# Fitting a nanobody to a charged protein surface

The site on the biotin/lipoyl-containing protein of Pseudoramibacter alactolyticus posed a problem of mixed chemistry. Its strands and loops set a few nonpolar side chains among lysines and carboxylates, and covering charged groups costs hydration that a binder must repay with new interactions.

Target sequence: MRMGAFRDIPSVILQRHRRCGIAKQFGKEQSMKQINMPKYGATMEEGEVTKWLVKVGDKVEKGDPIAEIESEKLSNTLEALESGTVKELLVEEGGEAKVGDPIMILE

Starting nanobody: DVQLQASGGGSVQAGGSLRLSCVASQNIESFTLLGWYRQVPGSQRERVALIAQGLLFYAGSVEGRFTISRDNAKNSIYLQMNNLKPEDSAVYYCRASSSNDYWGQGTQVTVSS

Here is the predicted structure of the unmutated complex.
């Protein structure tokens, strides 16, 4: 049985006497992970998310297929590199993103 | 909550076939991922075959030999394993996941050379 691995971190309250010592209070943001548009070919600069294989709220484990990605010469299945819960899909199906740009947030 | 019960494992000679079944205690259509994983003692559990949003995915070591399928009316997920090899020996676990992640208890497959 496997639980999703989760980088540990803290949360937010900036009481007045708290401006930012709150990496822990920003724990949600520190515990959130960006999944970026991968580079599948040496000359690839952009990719299209042709299909999301997960929905917001889904629990994923490392290795799960999460999206179908196409570029001019290649198509590949993007797999989760970390476990977590899908918080946001930043690119709609059919949308494009440059290599390295975030396309999904996991928490 | 949701229970998954795997069955169909056993011992076979190399080249043989087995069919694994996994029955869920409720409807499986709501899950975004259904699949089979396997684990050999001392190793990490590895993906074998998945159904994600209607698409099928296979580990390279089993592609062409294994077929995952499902029967929504029976709340069941299947793994047809053909041309089995000793390397396929493992405990096989079924999984159903969406906002919650459920695993079966496993069924042993042993392939003799």
């Amino acid at each position: 049985m496997r639980m999703g691995a989760f980088r540990d971190i803290p949360s937010v309250i900036l009481q007045r006497h708290r401006r930012c010592g709150i990496a822990k209070q920003f724990g949600k943001e520190q515990s959130m992970k960006q999944i970026n548009m991968p580079k599948y070919g040496a000359t690839m600069e952009e990719g299209e998310v042709t299909k999301w294989l997960v929905k917001v709220g889904d629990k994923v484990e490392k290795g799960d297929p999460i999206a179908e990605i196409e570029s001019e010469k290649l198509s590949n299945t993007l797999e989760a590199l970390e476990s977590g819960t899908v918080k946001e899909l930043l690119v709609e199906e059919g949308g494009e993103a440059k290599v390295g740009d975030p396309i999904m947030i996991l928490e | 909550d949701v229970q998954l019960q795997a069955s169909g494992g056993g011992s076979v000679q190399a080249g043989g076939s087995l069919r694994l079944s996994c029955v869920a205690s409720q409807n499986i259509e709501s899950f975004t991922l259904l699949g089979w994983y396997r684990q050999v003692p001392g190793s990490q559990r590895e993906r074998v075959a998945l159904i994600a949003q209607g698409l099928l995915f296979y580990a390279g070591s089993v592609e062409g030999r294994f077929t995952i399928s499902r029967d929504n009316a029976k709340n069941s997920i299947y793994l047809q394993m053909n041309n089995l090899k000793p390397e396929d020996s493992a405990v096989y676990y079924c999984r159903a996941s969406s906002s919650n992640d459920y695993w079966g208890q496993g069924t042993q497959v042993t392939v003799s050379s």

All structures and effects on binding were computed predictions, not measurements. Residues were numbered sequentially along each chain, not by an antibody scheme. Edits were always made to the best nanobody so far, called the working design.

## 1. Ser97 to Asn, Asp101 to Leu

Changing Ser97 to Asn and Asp101 to Leu in CDR3 gave a predicted gain. Asn97 kept serine's hydrogen bond to the backbone of target Lys59. Asp101 had sat near the like-charged target Glu61, whereas leucine packed against it, probably relieving repulsion. Both edits entered the working design.

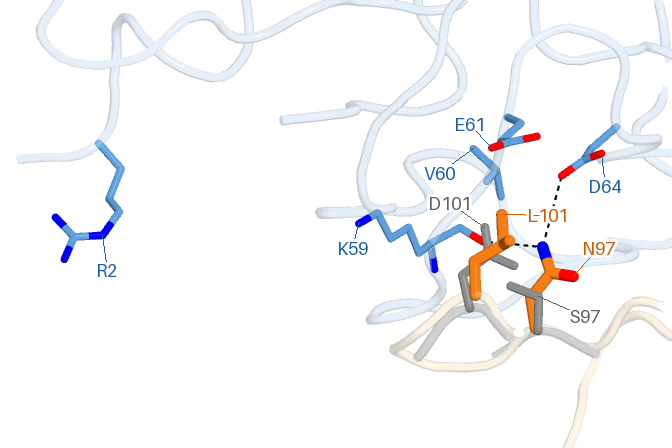
Asp101 to Leu and Ser97 to Asn near target Lys59, Glu61 and Asp64, with old side chains gray, new ones orange and target residues blue. In every panel, a dashed line is a polar contact in that particular model; only those that persist from model to model count as bonds in the text.

## 2. Phe57 to His, Leu101 to Tyr

Phe57 to His in CDR2, with Leu101 to Tyr, produced a large predicted loss and was dropped. Histidine still met target Pro65 and Thr77 but lost Leu53. Tyrosine added packing on target Lys59 and Val60 and hydrogen-bonded to the latter's backbone, so extra contacts did not ensure improvement.

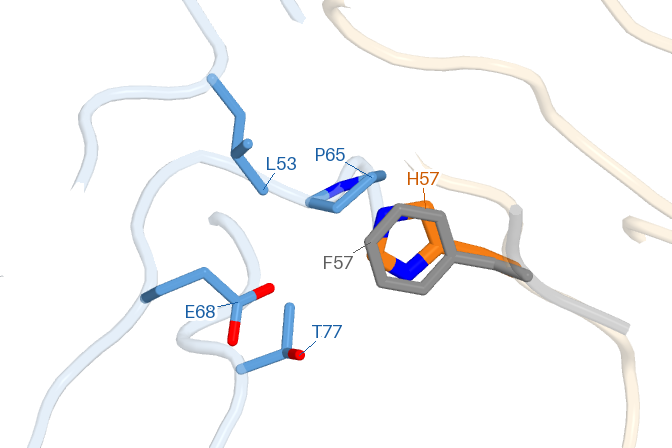
Phe57 to His beside target Leu53, Pro65 and Thr77.

## 3. Thr32 to Leu, Leu101 to Glu

Thr32 to Leu in CDR1 and Leu101 to Glu were together predicted to be very harmful, and neither was kept. No reliable binding arrangement emerged. Leucine could not supply threonine's side-chain hydrogen bonding near target Lys55 and Asp58, and glutamate may have restored repulsion with target Glu61.

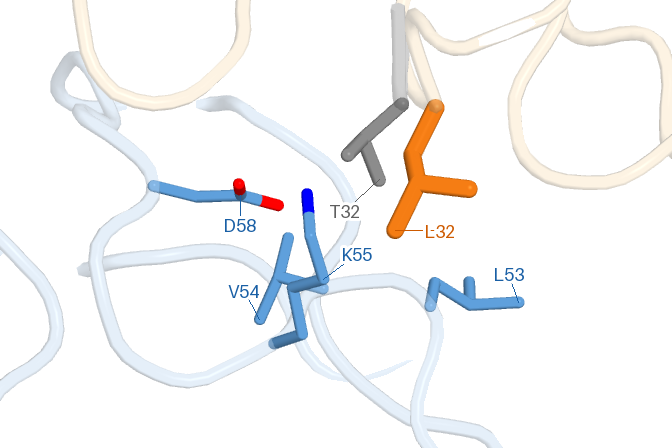
Thr32 to Leu beside target Val54, Lys55 and Asp58.

## 4. Thr32 to Asp, Ser98 to Ile

Editing Thr32 to Asp and Ser98 to Ile brought a large predicted loss, so the working design stood. The nanobody could not be placed with confidence. Aspartate may have repelled target Asp58, or bulky isoleucine may have disturbed CDR3's backbone hydrogen bond with target Lys59.

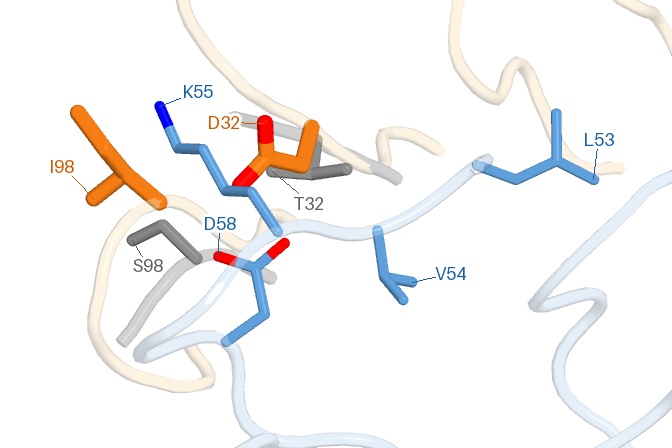
Thr32 to Asp and Ser98 to Ile with target Val54, Lys55 and Asp58.

## 5. Gly54 to Asp, Ser98 to Gly

Gly54 to Asp in CDR2, paired with Ser98 to Gly, was predicted to be helpful, and both were carried forward. Gly54 had lacked a steady partner, but aspartate formed a salt bridge with target Lys51, a plausible source of the gain. Gly98 preserved the backbone bond with target Lys59. Binder Ala52 now packed against target Leu53, while binder Gln53 and Phe57 lost that contact.

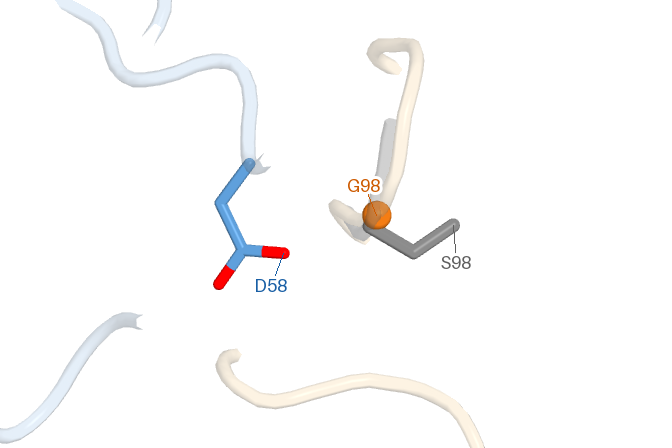
Ser98 to Gly near target Asp58.

## 6. Phe57 to Arg, Arg95 to Tyr

With Phe57 to Arg and Arg95 to Tyr came a large predicted loss, and the pair was discarded. The complex was too uncertain to interpret. Tyrosine removed the CDR3 charge that had paired with target Glu61 and Asp64, while arginine put a charge where phenylalanine had covered target Pro65 and Thr77. Either could have been costly.

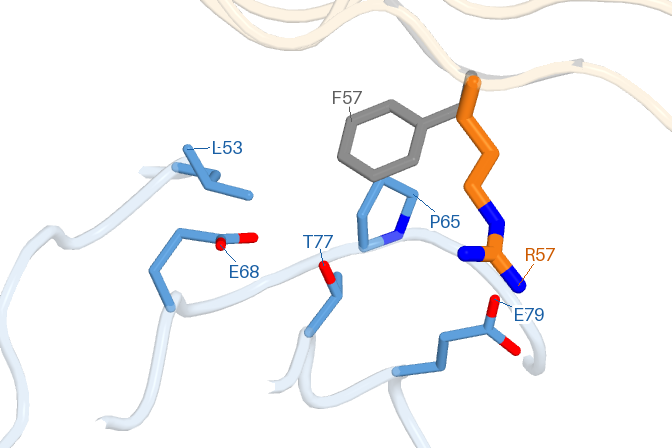
Phe57 to Arg, overlaid on the earlier design's pose, near target Pro65, Glu68 and Thr77.

## 7. Asn97 to Ser

Reverting Asn97 to Ser was predicted to be harmless but no better, so asparagine stayed. Serine only grazed target Lys59, losing the backbone hydrogen bond, while packing shifted from CDR1 toward CDR2. This tolerance suggested that Leu101 had contributed more to the first design's gain.

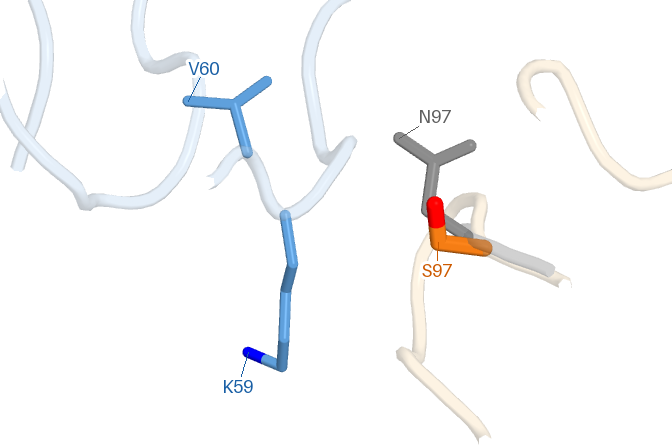
Asn97 to Ser beside target Lys59 and Val60.

## 8. Ala52 to Glu, Asn97 to Glu

Ala52 to Glu and Asn97 to Glu led to a large predicted loss and were set aside. No dependable pose was found. Glu52 may have forced a carboxylate against nonpolar target Leu53, where alanine had fitted, and Glu97 may have been repelled by target Glu61 and Asp64.

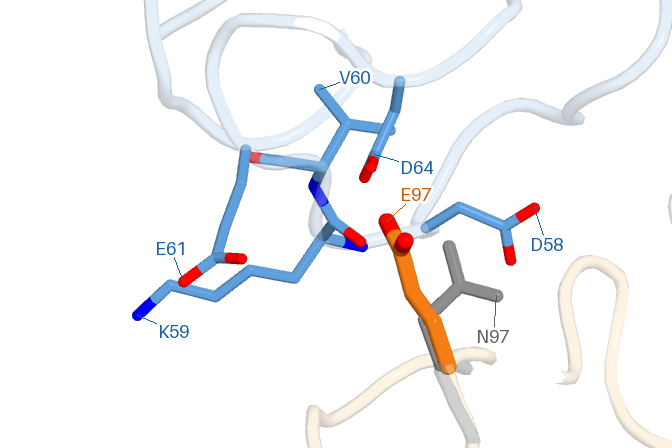
Asn97 to Glu, overlaid on the earlier design's pose, near target Lys59, Glu61 and Asp64.

## 9. Thr32 to Ser

The single edit Thr32 to Ser yielded a predicted gain and joined the working design. Serine kept the packing on target Val54 and the hydrogen bond to Asp58, and exchanged packing on Lys55 for a hydrogen bond. The backbone of binder Ser30 also bonded to that lysine. Removing a methyl group perhaps let CDR1 settle more comfortably against this loop.

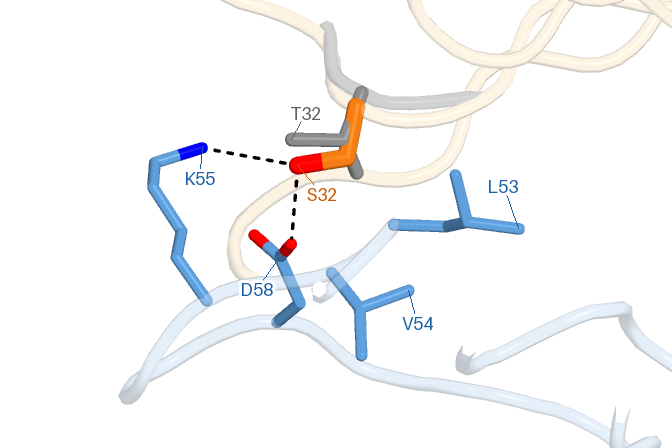
Thr32 to Ser beside target Val54, Lys55 and Asp58.

## 10. Ser30 to Ala, Ala52 to Thr

Ser30 to Ala with Ala52 to Thr was predicted to be harmful and was not retained. Ala30 preserved its backbone's bond to target Lys55. Thr52 scarcely reached target Leu53, and neighboring binder Gln53 lost its contacts with target Lys51 and Trp52. The branched threonine may have displaced CDR2, although neither edit was tested alone.

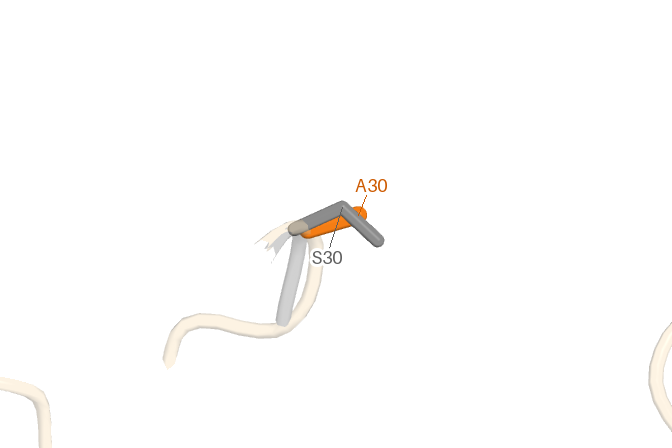
Ser30 to Ala, with no target residue close enough to be drawn.

## 11. Leu50 to Met, Phe57 to Leu

Leu50 to Met and Phe57 to Leu, both in CDR2, made little predicted difference, leaving the working design unchanged. Both new side chains still lay against target Pro65, although Leu57 lost target Thr77. Nonpolar coverage of the proline seemed to matter more than an aromatic ring.

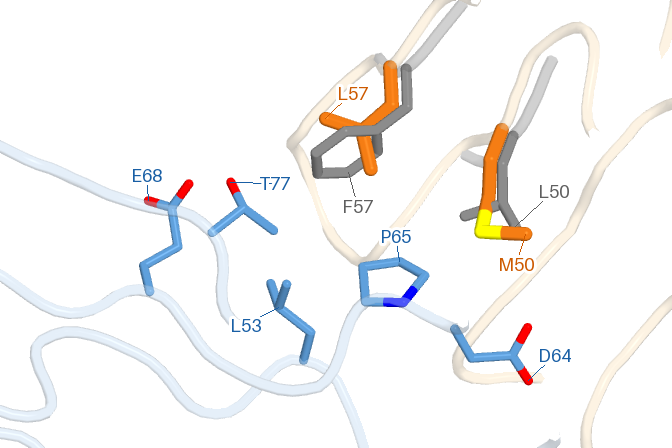
Phe57 to Leu and Leu50 to Met around target Leu53, Pro65 and Thr77.

## 12. Leu33 to Trp, Ala52 to Trp

Changing Leu33 to Trp in CDR1 and Ala52 to Trp caused a large predicted loss, and neither edit survived. No trustworthy complex was obtained. Leucine had fitted against target Val54 and Asp64, and alanine against Leu53, in spaces that probably could not take both indole rings.

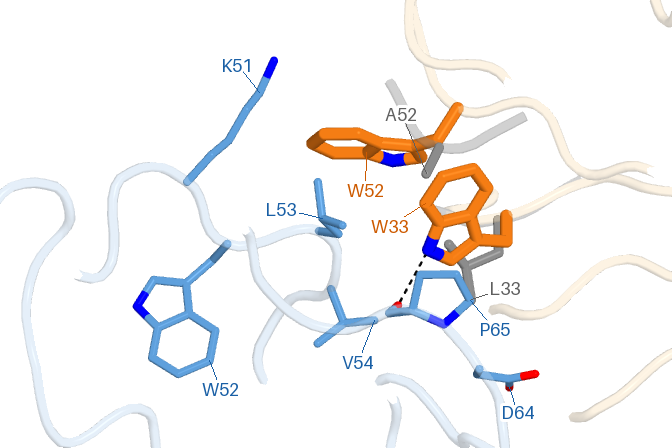
Leu33 to Trp and Ala52 to Trp near target Leu53, Val54 and Asp64.

## 13. Leu33 to Phe, Leu101 to Tyr

Leu33 to Phe plus Leu101 to Tyr was predicted to be strongly harmful and was rejected. Phenylalanine added contact with target Pro65, and tyrosine again bonded to the backbone of target Val60. However, binder Arg95 lost its salt bridge to target Glu61, and binder Asn97 its hydrogen bond to target Asp64. The larger rings may have disrupted these polar neighbors.

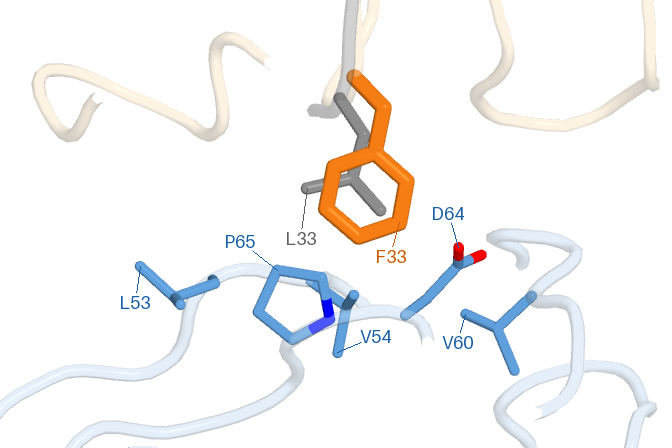
Leu33 to Phe beside target Val54, Asp64 and Pro65.

## 14. Leu101 to Pro

Leu101 to Pro alone gave a large predicted loss, so leucine remained. Leucine had packed against target Lys59 and Glu61, whereas proline merely brushed Lys59. The same bonds from binder Arg95 and Asn97 disappeared as in design 13, suggesting that proline both removed packing and distorted CDR3.

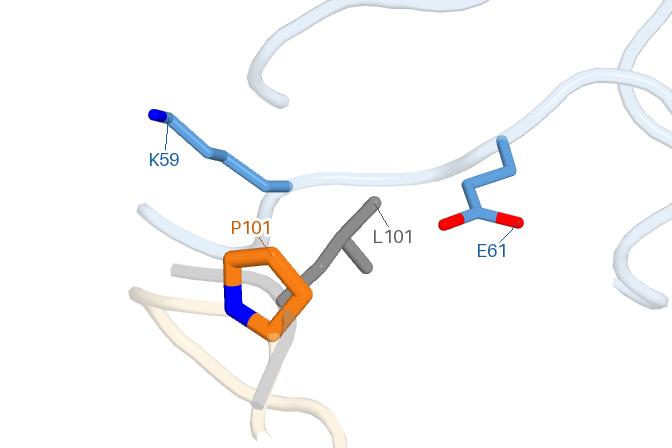
Leu101 to Pro beside target Lys59 and Glu61.

## 15. Gly98 to Ser

Returning Gly98 to Ser was predicted to be neutral, and glycine was kept. The backbone bond with target Lys59 persisted, although binder Asn97 lost its bond to target Asp64. This pointed to Asp54 as the likelier source of the gain in design 5.

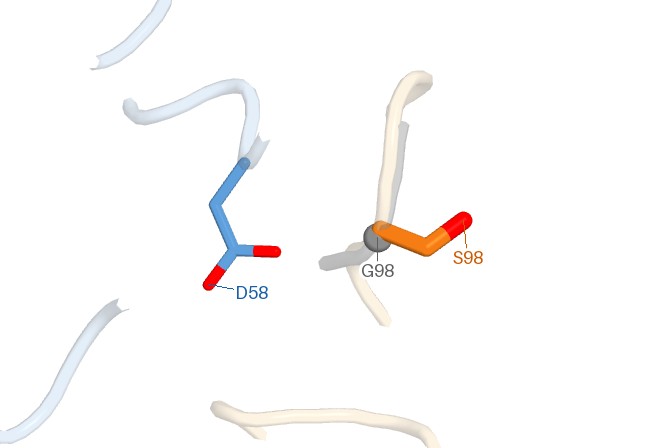
Gly98 to Ser near target Asp58.

## 16. Leu33 to Tyr, Leu50 to Ile

Leu33 to Tyr and Leu50 to Ile resulted in a large predicted loss and were not adopted. Tyrosine gained packing on target Pro65 and a hydrogen bond to its backbone, but Ile50 nearly lost that proline, and binder Ser32 left target Val54. Crowding by the ring or isoleucine's different branching could have been responsible.

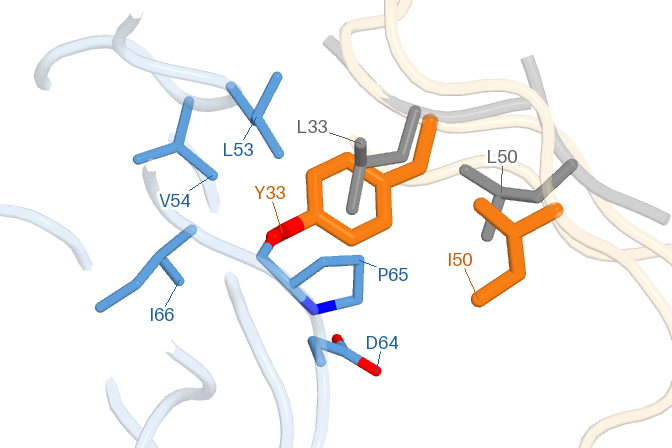
Leu33 to Tyr and Leu50 to Ile near target Val54, Asp64 and Pro65.

## What the predictions favored

Design 9 was the best overall, a large predicted gain over the start. It carried Thr32 to Ser, Gly54 to Asp, Ser97 to Asn, Ser98 to Gly and Asp101 to Leu, and its interface was modelled with confidence.

Final nanobody: DVQLQASGGGSVQAGGSLRLSCVASQNIESFSLLGWYRQVPGSQRERVALIAQDLLFYAGSVEGRFTISRDNAKNSIYLQMNNLKPEDSAVYYCRANGSNLYWGQGTQVTVSS

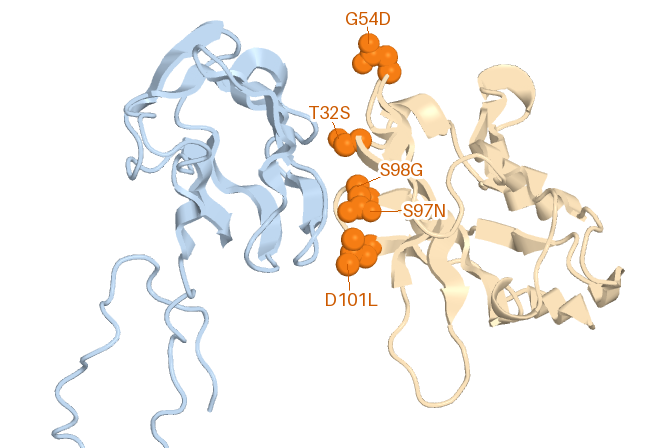
The final complex, with the target pale blue, the binder pale orange and side chains that differ from the start as orange spheres.

The predictions favored complementary charges: binder Asp54 opposite target Lys51, Arg95 opposite target Glu61 and Asp64, and the unedited framework Arg47 opposite target Glu79. A small hydroxyl side chain at binder position 32 suited target Lys55 and Asp58, and leucine at 101 suited target Lys59 and Glu61. Binder Leu33, Leu50, Ala52 and Phe57 covered the nonpolar patch of target Leu53, Val54 and Pro65.

The binder tolerated Asn or Ser at 97, Gly or Ser at 98, and Met50 together with Leu57. The predictions disfavored proline at 101 and, on the weaker evidence of paired edits, aromatic rings at 33 or 101, larger residues at 52, isoleucine at 50 or 98, leucine at 32, histidine or arginine at 57, loss of Arg95, and carboxylates at 32, 97 or 101, near the target's own acids.